# Fitting a minibinder to a bacterial CRM domain

Let's begin with an 81-residue minibinder that lays the face of its β-sheet across a helix of its target, a bacterial CRM domain-containing protein.

Here is the target: MALTNKQKQFLRAQAHHLNPVVLLGQHGLTDAVMAEIELALSIHELIKVRIPGQDRDDKKNMMQQIATTTGSELVQSVGHIAVFYRPDPDGTRLALPKATPGTNRR

And here is the starting binder: MEELKEKVRGIIRRIAPNAEPSLHADERRRIIFVVIFRISRRTAERIARVIKSSFGEVLGIELSYVAETRIARIKVYVRPQ

Predicted structure:
């Protein structure tokens, strides 16, 4: 499910007041941490994860691994904060702005 | 729904004593969210069946399983009070 830019802006605004639900430690993305992220996405659909890091490639790899493993979309990455979204298949609890059909055309 | 959540945890520990389940009871939605790491699909399916058959207040069970990561995600839908 692809999010439009308008939908991403809405999700970022909704995420502004969230506290991080998961804080990655120095051991990074362990099975226990990933389980916490999975549970948080199941409960909240939109979550904030704190990813401390001195190495931006490690941070990028962790964000990609989270999105791939959980089937979520990264909607924001600022500093040590990453915001992920995964809608409930029975319908999202967040009232997203309607998608305007948009295709990437040459 | 905390009491049902603890009974569900007990079932998981009995069937898969080496797994580490994470559970959260959402009173408003009447859903118990369950995530289980390092579990086979067969064991996760058995857990879901036992939960469904053990409690009359359970309306339904959804199981989502990711083989590559061996993660089971279970939603336990509970009857409104």
């Amino acid at each position: 499910m692809a999010l439009t830019n308008k939908q991403k802006q809405f999700l970022r605004a909704q995420a502004h007041h969230l506290n991080p639900v998961v804080l990655l430690g120095q051991h990074g993305l362990t099975d226990a941490v990933m389980a916490e992220i999975e549970l948080a996405l199941s409960i909240h659909e939109l979550i904030k994860v704190r990813i401390p890091g001195q190495d931006r490639d490690d941070k990028k790899n962790m964000m990609q691994q989270i999105a791939t493993t959980t089937g979520s979309e990264l909607v924001q990455s600022v500093g040590h904060i990453a915001v992920f979204y995964r809608p409930d298949p029975d319908g999202t609890r967040l009232a997203l702005p309607k998608a305007t059909p948009g295709t990437n055309r040459r | 729904m905390e009491e049902l959540k603890e009974k569900v945890r007990g079932i998981i520990r009995r069937i898969a004593p080496n797994a580490e389940p994470s559970l959260h009871a959402d009173e408003r939605r009447r859903i118990i969210f369950v995530v289980i790491f390092r579990i086979s699909r067969r064991t996760a399916e058995r857990i879901a069946r036992v939960i469904k058959s053990s409690f009359g207040e359970v309306l339904g069970i959804e199981l989502s399983y990711v083989a590559e990561t061996r993660i089971a995600r279970i939603k336990v839908y509970v009857r409104p009070q």

Every structure and outcome here is computed, so experiments might tell a different story.

In the middle of the interface, binder residues H24, F33, V35 and F37 cover a largely nonpolar stretch of that helix, including target M34, A35, L39 and I43. Around them, binder R38, R73 and K75 form salt bridges with target D31, E38 and D88, respectively. From a loop, binder R29 hydrogen-bonds to the backbone of target I43.

Each round mutates the current lead, the best design so far. Mutations are always in the binder, and I'll say whenever a residue is the target's.

## Round 1: L23I/R73K

With L23I/R73K, predicted affinity falls sharply. In the starting design, L23 on strand 1 only grazes target L39, while R73 on strand 4 lies against target E38 and pairs with its charge. The variant cannot be placed reliably on the target. Lysine may be a poor substitute for arginine's broad guanidinium group, but we can't separate the two mutations.

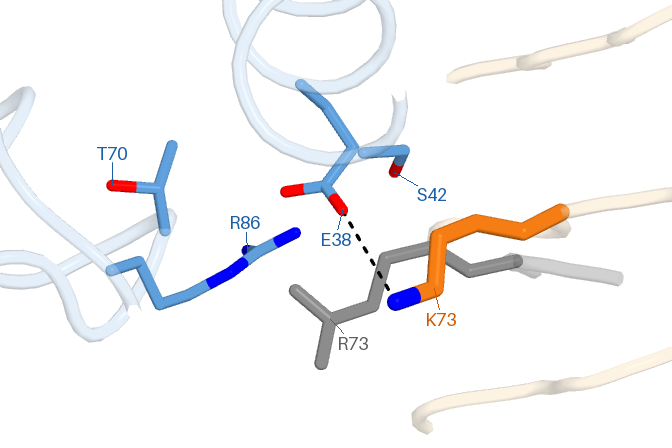
R73K near target E38, S42, T70 and R86, with the old side chain gray, the new one orange and target residues blue. Here and below, any dashes link polar atoms that lie close in one sampled model; a bond that most other predictions lack is treated as absent in the text.

## Round 2: F37L

F37L is predicted to improve binding, and it becomes the current lead. On strand 2, phenylalanine contacts target M34 and A35, whereas leucine sits against target D31 and A35. A smaller, branched hydrophobe may fit this end of the helix more comfortably.

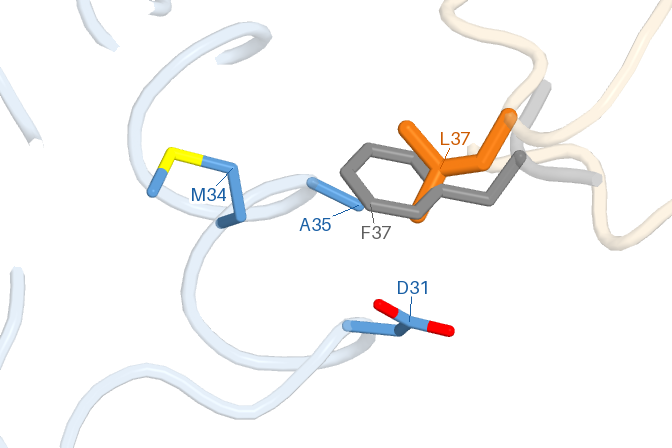
F37L beside target D31, M34 and A35.

## Round 3: S22N/L37A

S22N/L37A gives a much poorer predicted binder. Alanine hardly reaches target D31 and A35, where leucine rests. On strand 1, N22 keeps serine's faint contacts with target A35 and L39 and also brushes target E36. Lost packing at 37 is a plausible cause, though the asparagine may contribute.

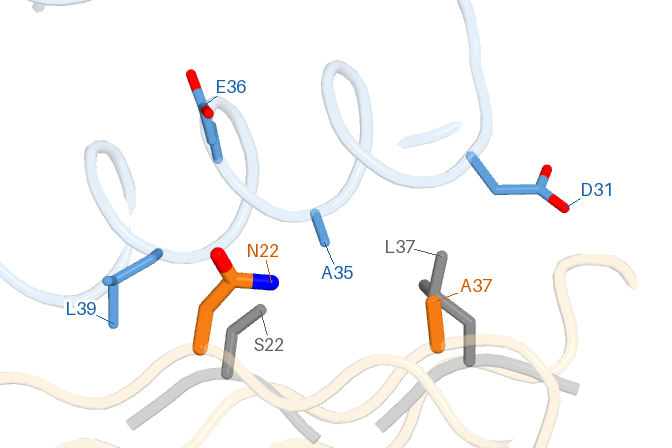
L37A and S22N with target D31, A35, E36 and L39.

## Round 4: K7Q/K52F

Next comes K7Q/K52F, and predicted affinity decreases steeply. These positions lie on the binder's first and second helices, and neither holds a contact with the target before or after. Elsewhere, R73 gains packing against target E38. The contacts don't explain this loss.

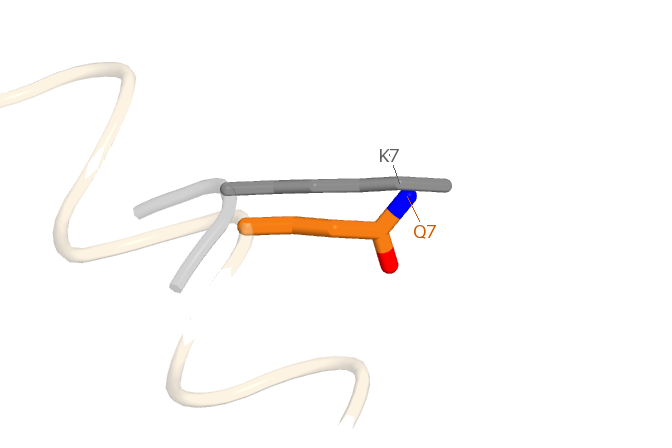
K7Q, with no target residue close enough to draw.

## Round 5: L37K/R73N

L37K/R73N is predicted to impair binding severely. It puts a charge where leucine meets target D31 and A35, and removes the arginine that pairs with target E38. Either could be costly, but the variant's placement is too uncertain for us to read new contacts.

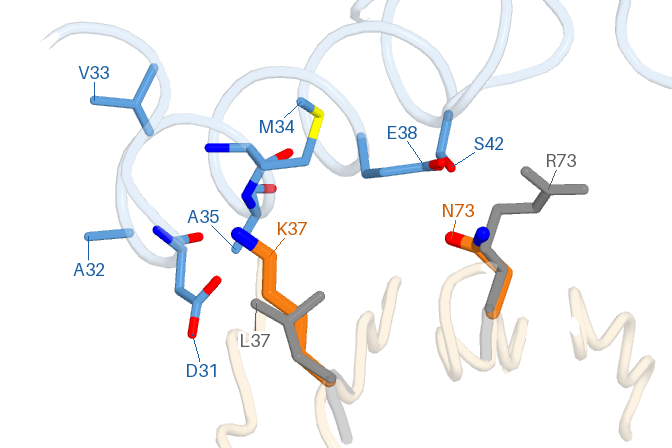
R73N and L37K laid onto the earlier design's pose, with target D31 through A35, E38 and S42.

## Round 6: R29S

R29S alone makes predicted affinity fall a long way, and no dependable binding mode emerges. In the current lead, this loop arginine hydrogen-bonds to the backbone of target I43, despite the positive charge of target R93 nearby. Serine is probably too short to supply that anchor.

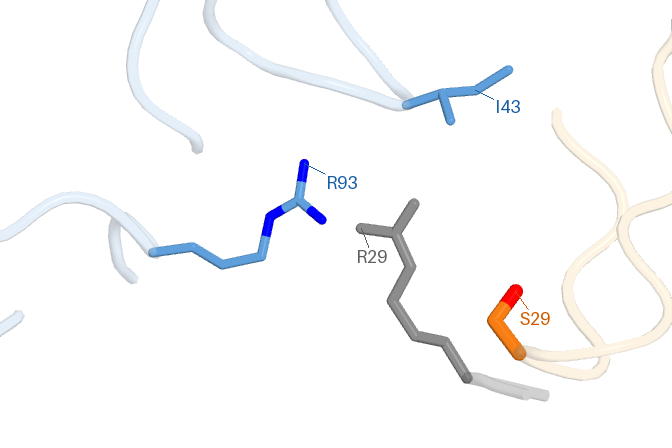
R29S near target I43 and R93.

## Round 7: R38K

R38K leaves predicted affinity about the same, so we keep arginine. Both side chains form a salt bridge from this loop to target D31, consistent with a conservative exchange of positive charges.

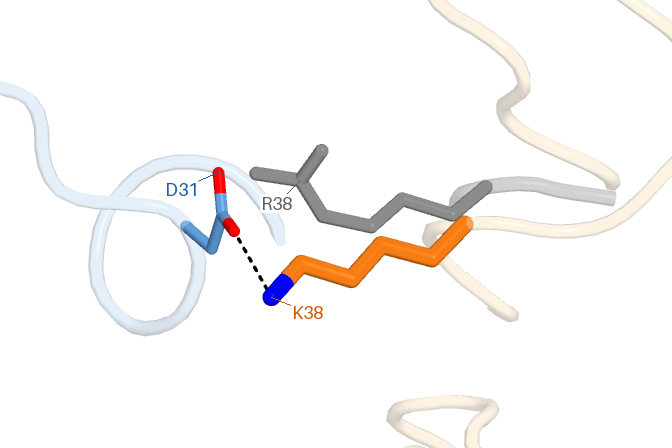
R38K beside target D31.

## Round 8: F33Y/I36V

With F33Y/I36V, both on strand 2, predicted affinity decreases. Tyrosine covers target S42 and I43 just as phenylalanine does, and position 36 makes no lasting target contact either way. The added hydroxyl may be awkward to bury, or valine may support the binder's fold less well.

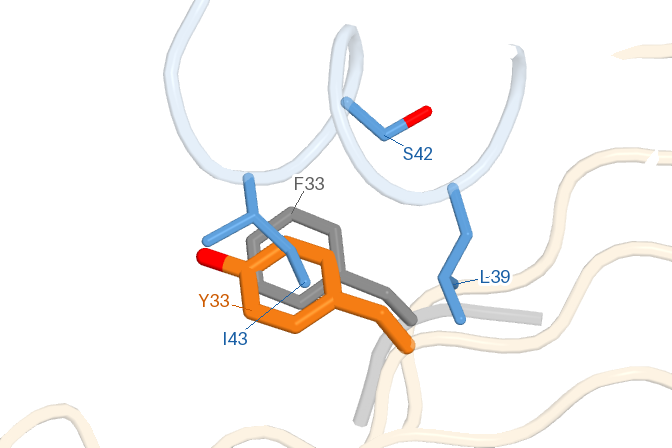
F33Y with target L39, S42 and I43.

## Round 9: S22A/E62R

For S22A/E62R, predicted affinity rises sharply, and both mutations enter the current lead. On strand 3, E62 holds a negative charge near target D90; arginine reverses that charge and rests against the aspartate, as K75 now does too. Meanwhile, A22 settles onto target A35, which serine only skims. Relieved repulsion and better nonpolar packing could both contribute.

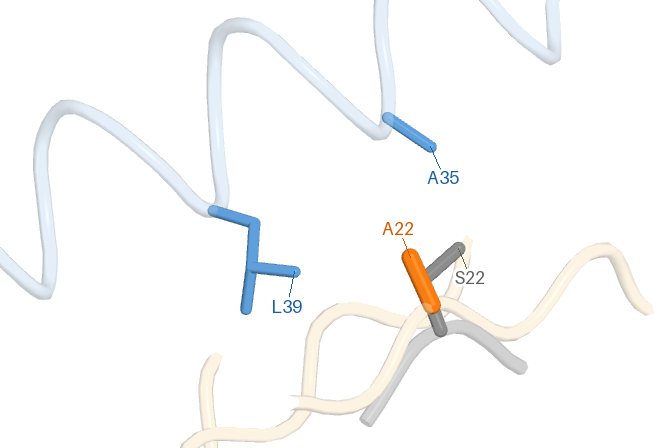
S22A near target A35 and L39.

## Round 10: R38E/Y77F

R38E/Y77F is a poorer predicted binder. The salt bridge to target D31 gives way to a glancing contact between two acids. On strand 4, F77 loses tyrosine's light touch on target D90, and K75 loses its packing there. Repulsion at 38 is a reasonable suspect, though this pair doesn't isolate it.

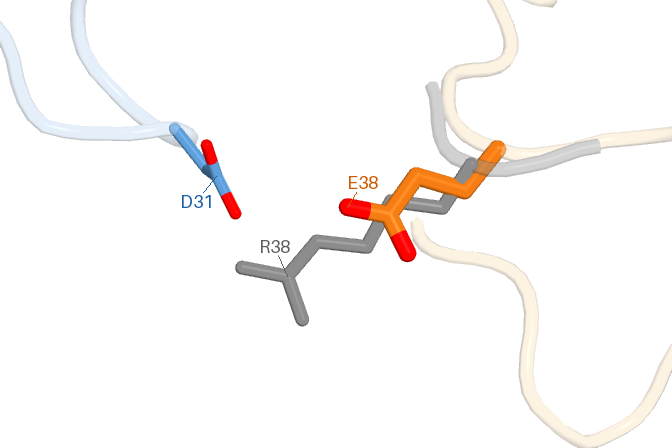
R38E beside target D31.

## Round 11: G10D/R38K

Predicted affinity holds steady with G10D/R38K, and the current lead stays. Position 10, on the first helix, has no persistent target contact as glycine or aspartate, while K38 again preserves the bridge to target D31.

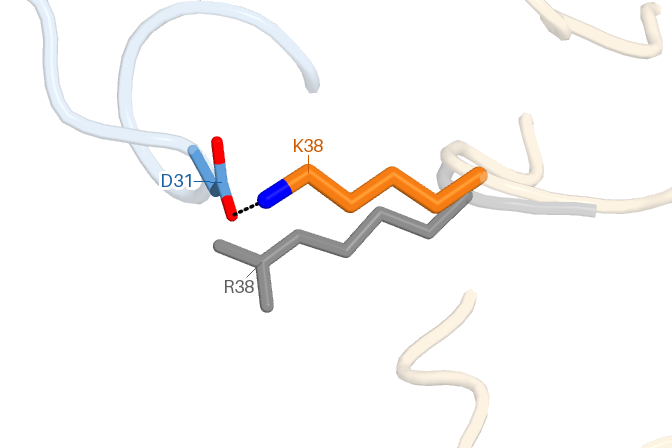
R38K and target D31.

## Round 12: T69V

T69V makes little difference to predicted binding and isn't kept. This loop residue touches target T69, which happens to share its number. Valine has a similar shape and makes the same contact, so the hydroxyl seems dispensable.

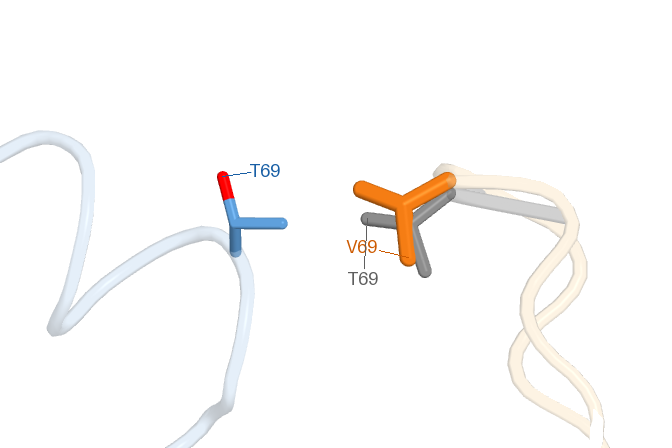
Binder T69V beside target T69.

## Round 13: E20V/S64R

With E20V/S64R, predicted affinity increases, and we carry both forward. Neither original residue engages the target consistently. Now V20 on strand 1 leans on target D31, while R64 on strand 3 lies against target P89 and forms a salt bridge with target D90. A22 also gains packing with target L39, and L37 with target M34. Both mutations make the binder more positive near acidic target residues, and either could account for the gain.

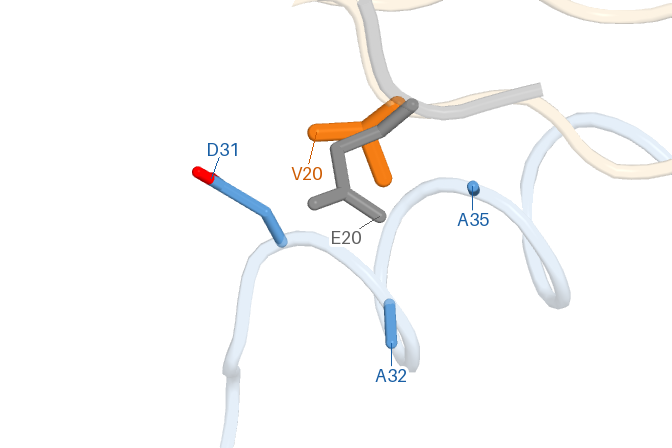
E20V with target D31, A32 and A35.

## Round 14: L23Y/Y77K

L23Y/Y77K leaves predicted affinity essentially unchanged, and neither is retained. Tyrosine at 23 only brushes target L39, as leucine does, and K77 gives up a faint contact with target D90. Both positions look peripheral.

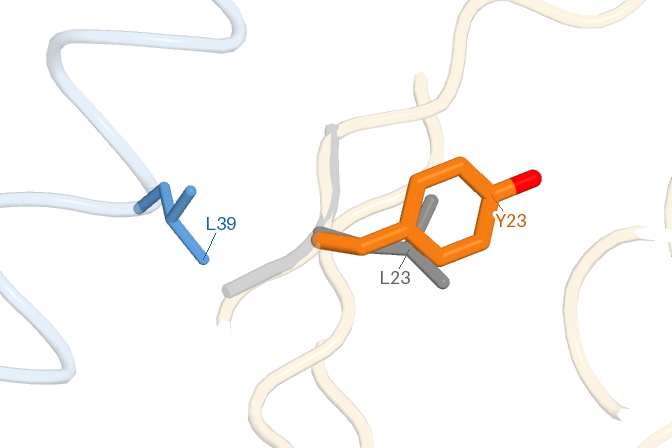
L23Y near target L39.

## Round 15: R38N

R38N is about as good a predicted binder as the current lead, which stays. Asparagine loses the salt bridge to target D31 and makes no stable contact in its place. That bridge apparently adds little, perhaps because water competes well for charges at an interface's edge.

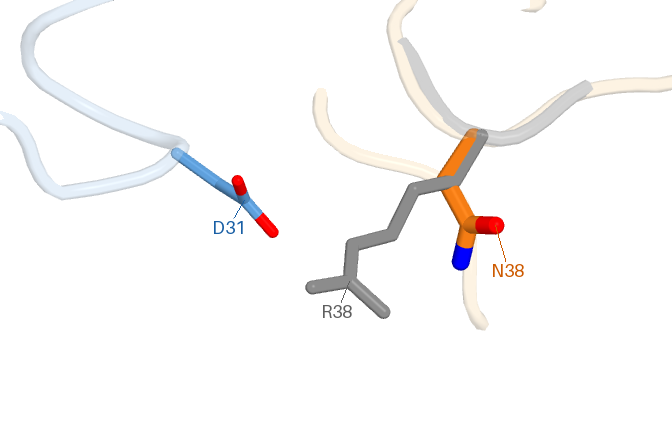
R38N near target D31.

## Round 16: H24I/I71N

H24I/I71N is predicted to impair binding. On strand 1, isoleucine still meets histidine's partners, target L39 and I43. On strand 4, N71 trades packing against target E38 for a hydrogen bond. Histidine's flat ring may fit better, or the new bond may not repay the cost of shedding water.

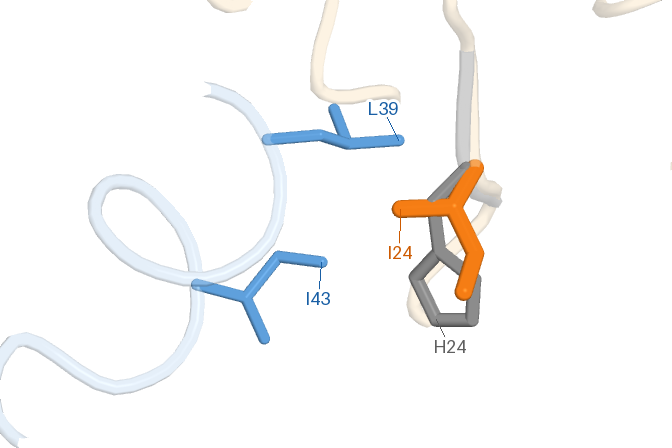
H24I with target L39 and I43.

## Round 17: R64K/I71A

With R64K/I71A, predicted affinity stays level, and the current lead stands. K64 loses arginine's contacts with target P89 and D90, and A71 no longer reaches target E38, while V35 gains contact with target A35. The lost interactions seem nonessential, though lysine's charge may still help at a distance.

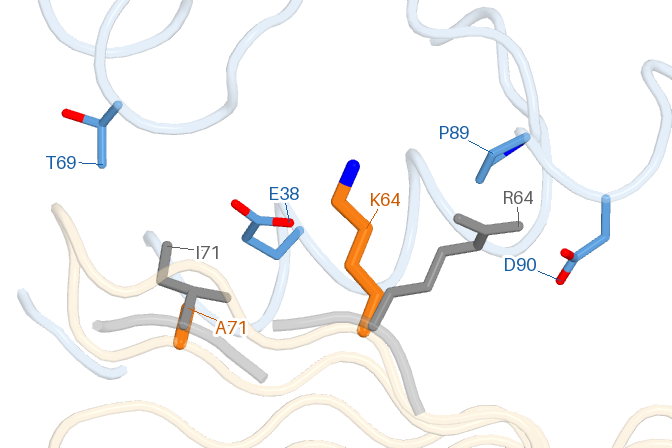
R64K and I71A with target E38, T69, P89 and D90.

## What this target wants from a binder

The best design overall comes from round 13. It carries E20V/S22A/F37L/E62R/S64R and is a far better predicted binder than the start, with a confidently modelled interface.

Here is its sequence: MEELKEKVRGIIRRIAPNAVPALHADERRRIIFVVILRISRRTAERIARVIKSSFGEVLGIRLRYVAETRIARIKVYVRPQ

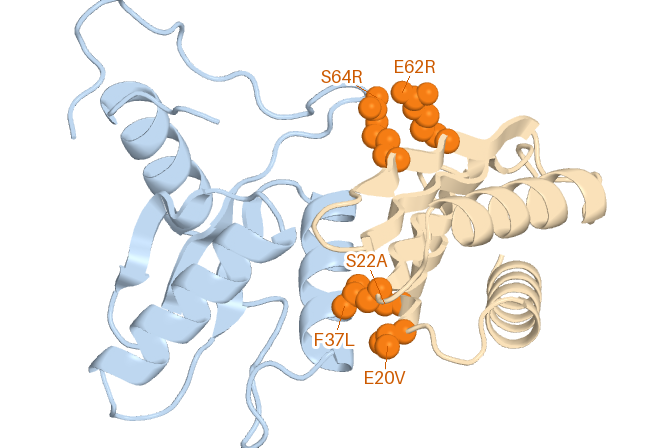
The whole final complex, with the target pale blue, the binder pale orange and side chains that differ from the start as orange spheres.

So what do the predictions favor? First, a well-fitted, largely nonpolar sheet face over the target helix. Leucine at 37 beats phenylalanine, and it works alongside V20, a small A22, V35 and the rings of H24 and F33.

Second, they favor positive charge facing target D88 and D90, supplied by R62, R64 and K75, although the mutations at 62 and 64 each share their gain with a partner. They also favor keeping arginine at 29, reaching the backbone of target I43, and probably at 73, opposite target E38. Position 38 is more forgiving and accepts lysine or asparagine, and 69 accepts valine.

As for what to avoid, the clearest predicted penalty comes from shortening R29 to serine. Paired mutations also warn, less directly, against a tiny or charged residue at 37, replacements at 24, 33 or 73, and acidic side chains facing target D31 or D90.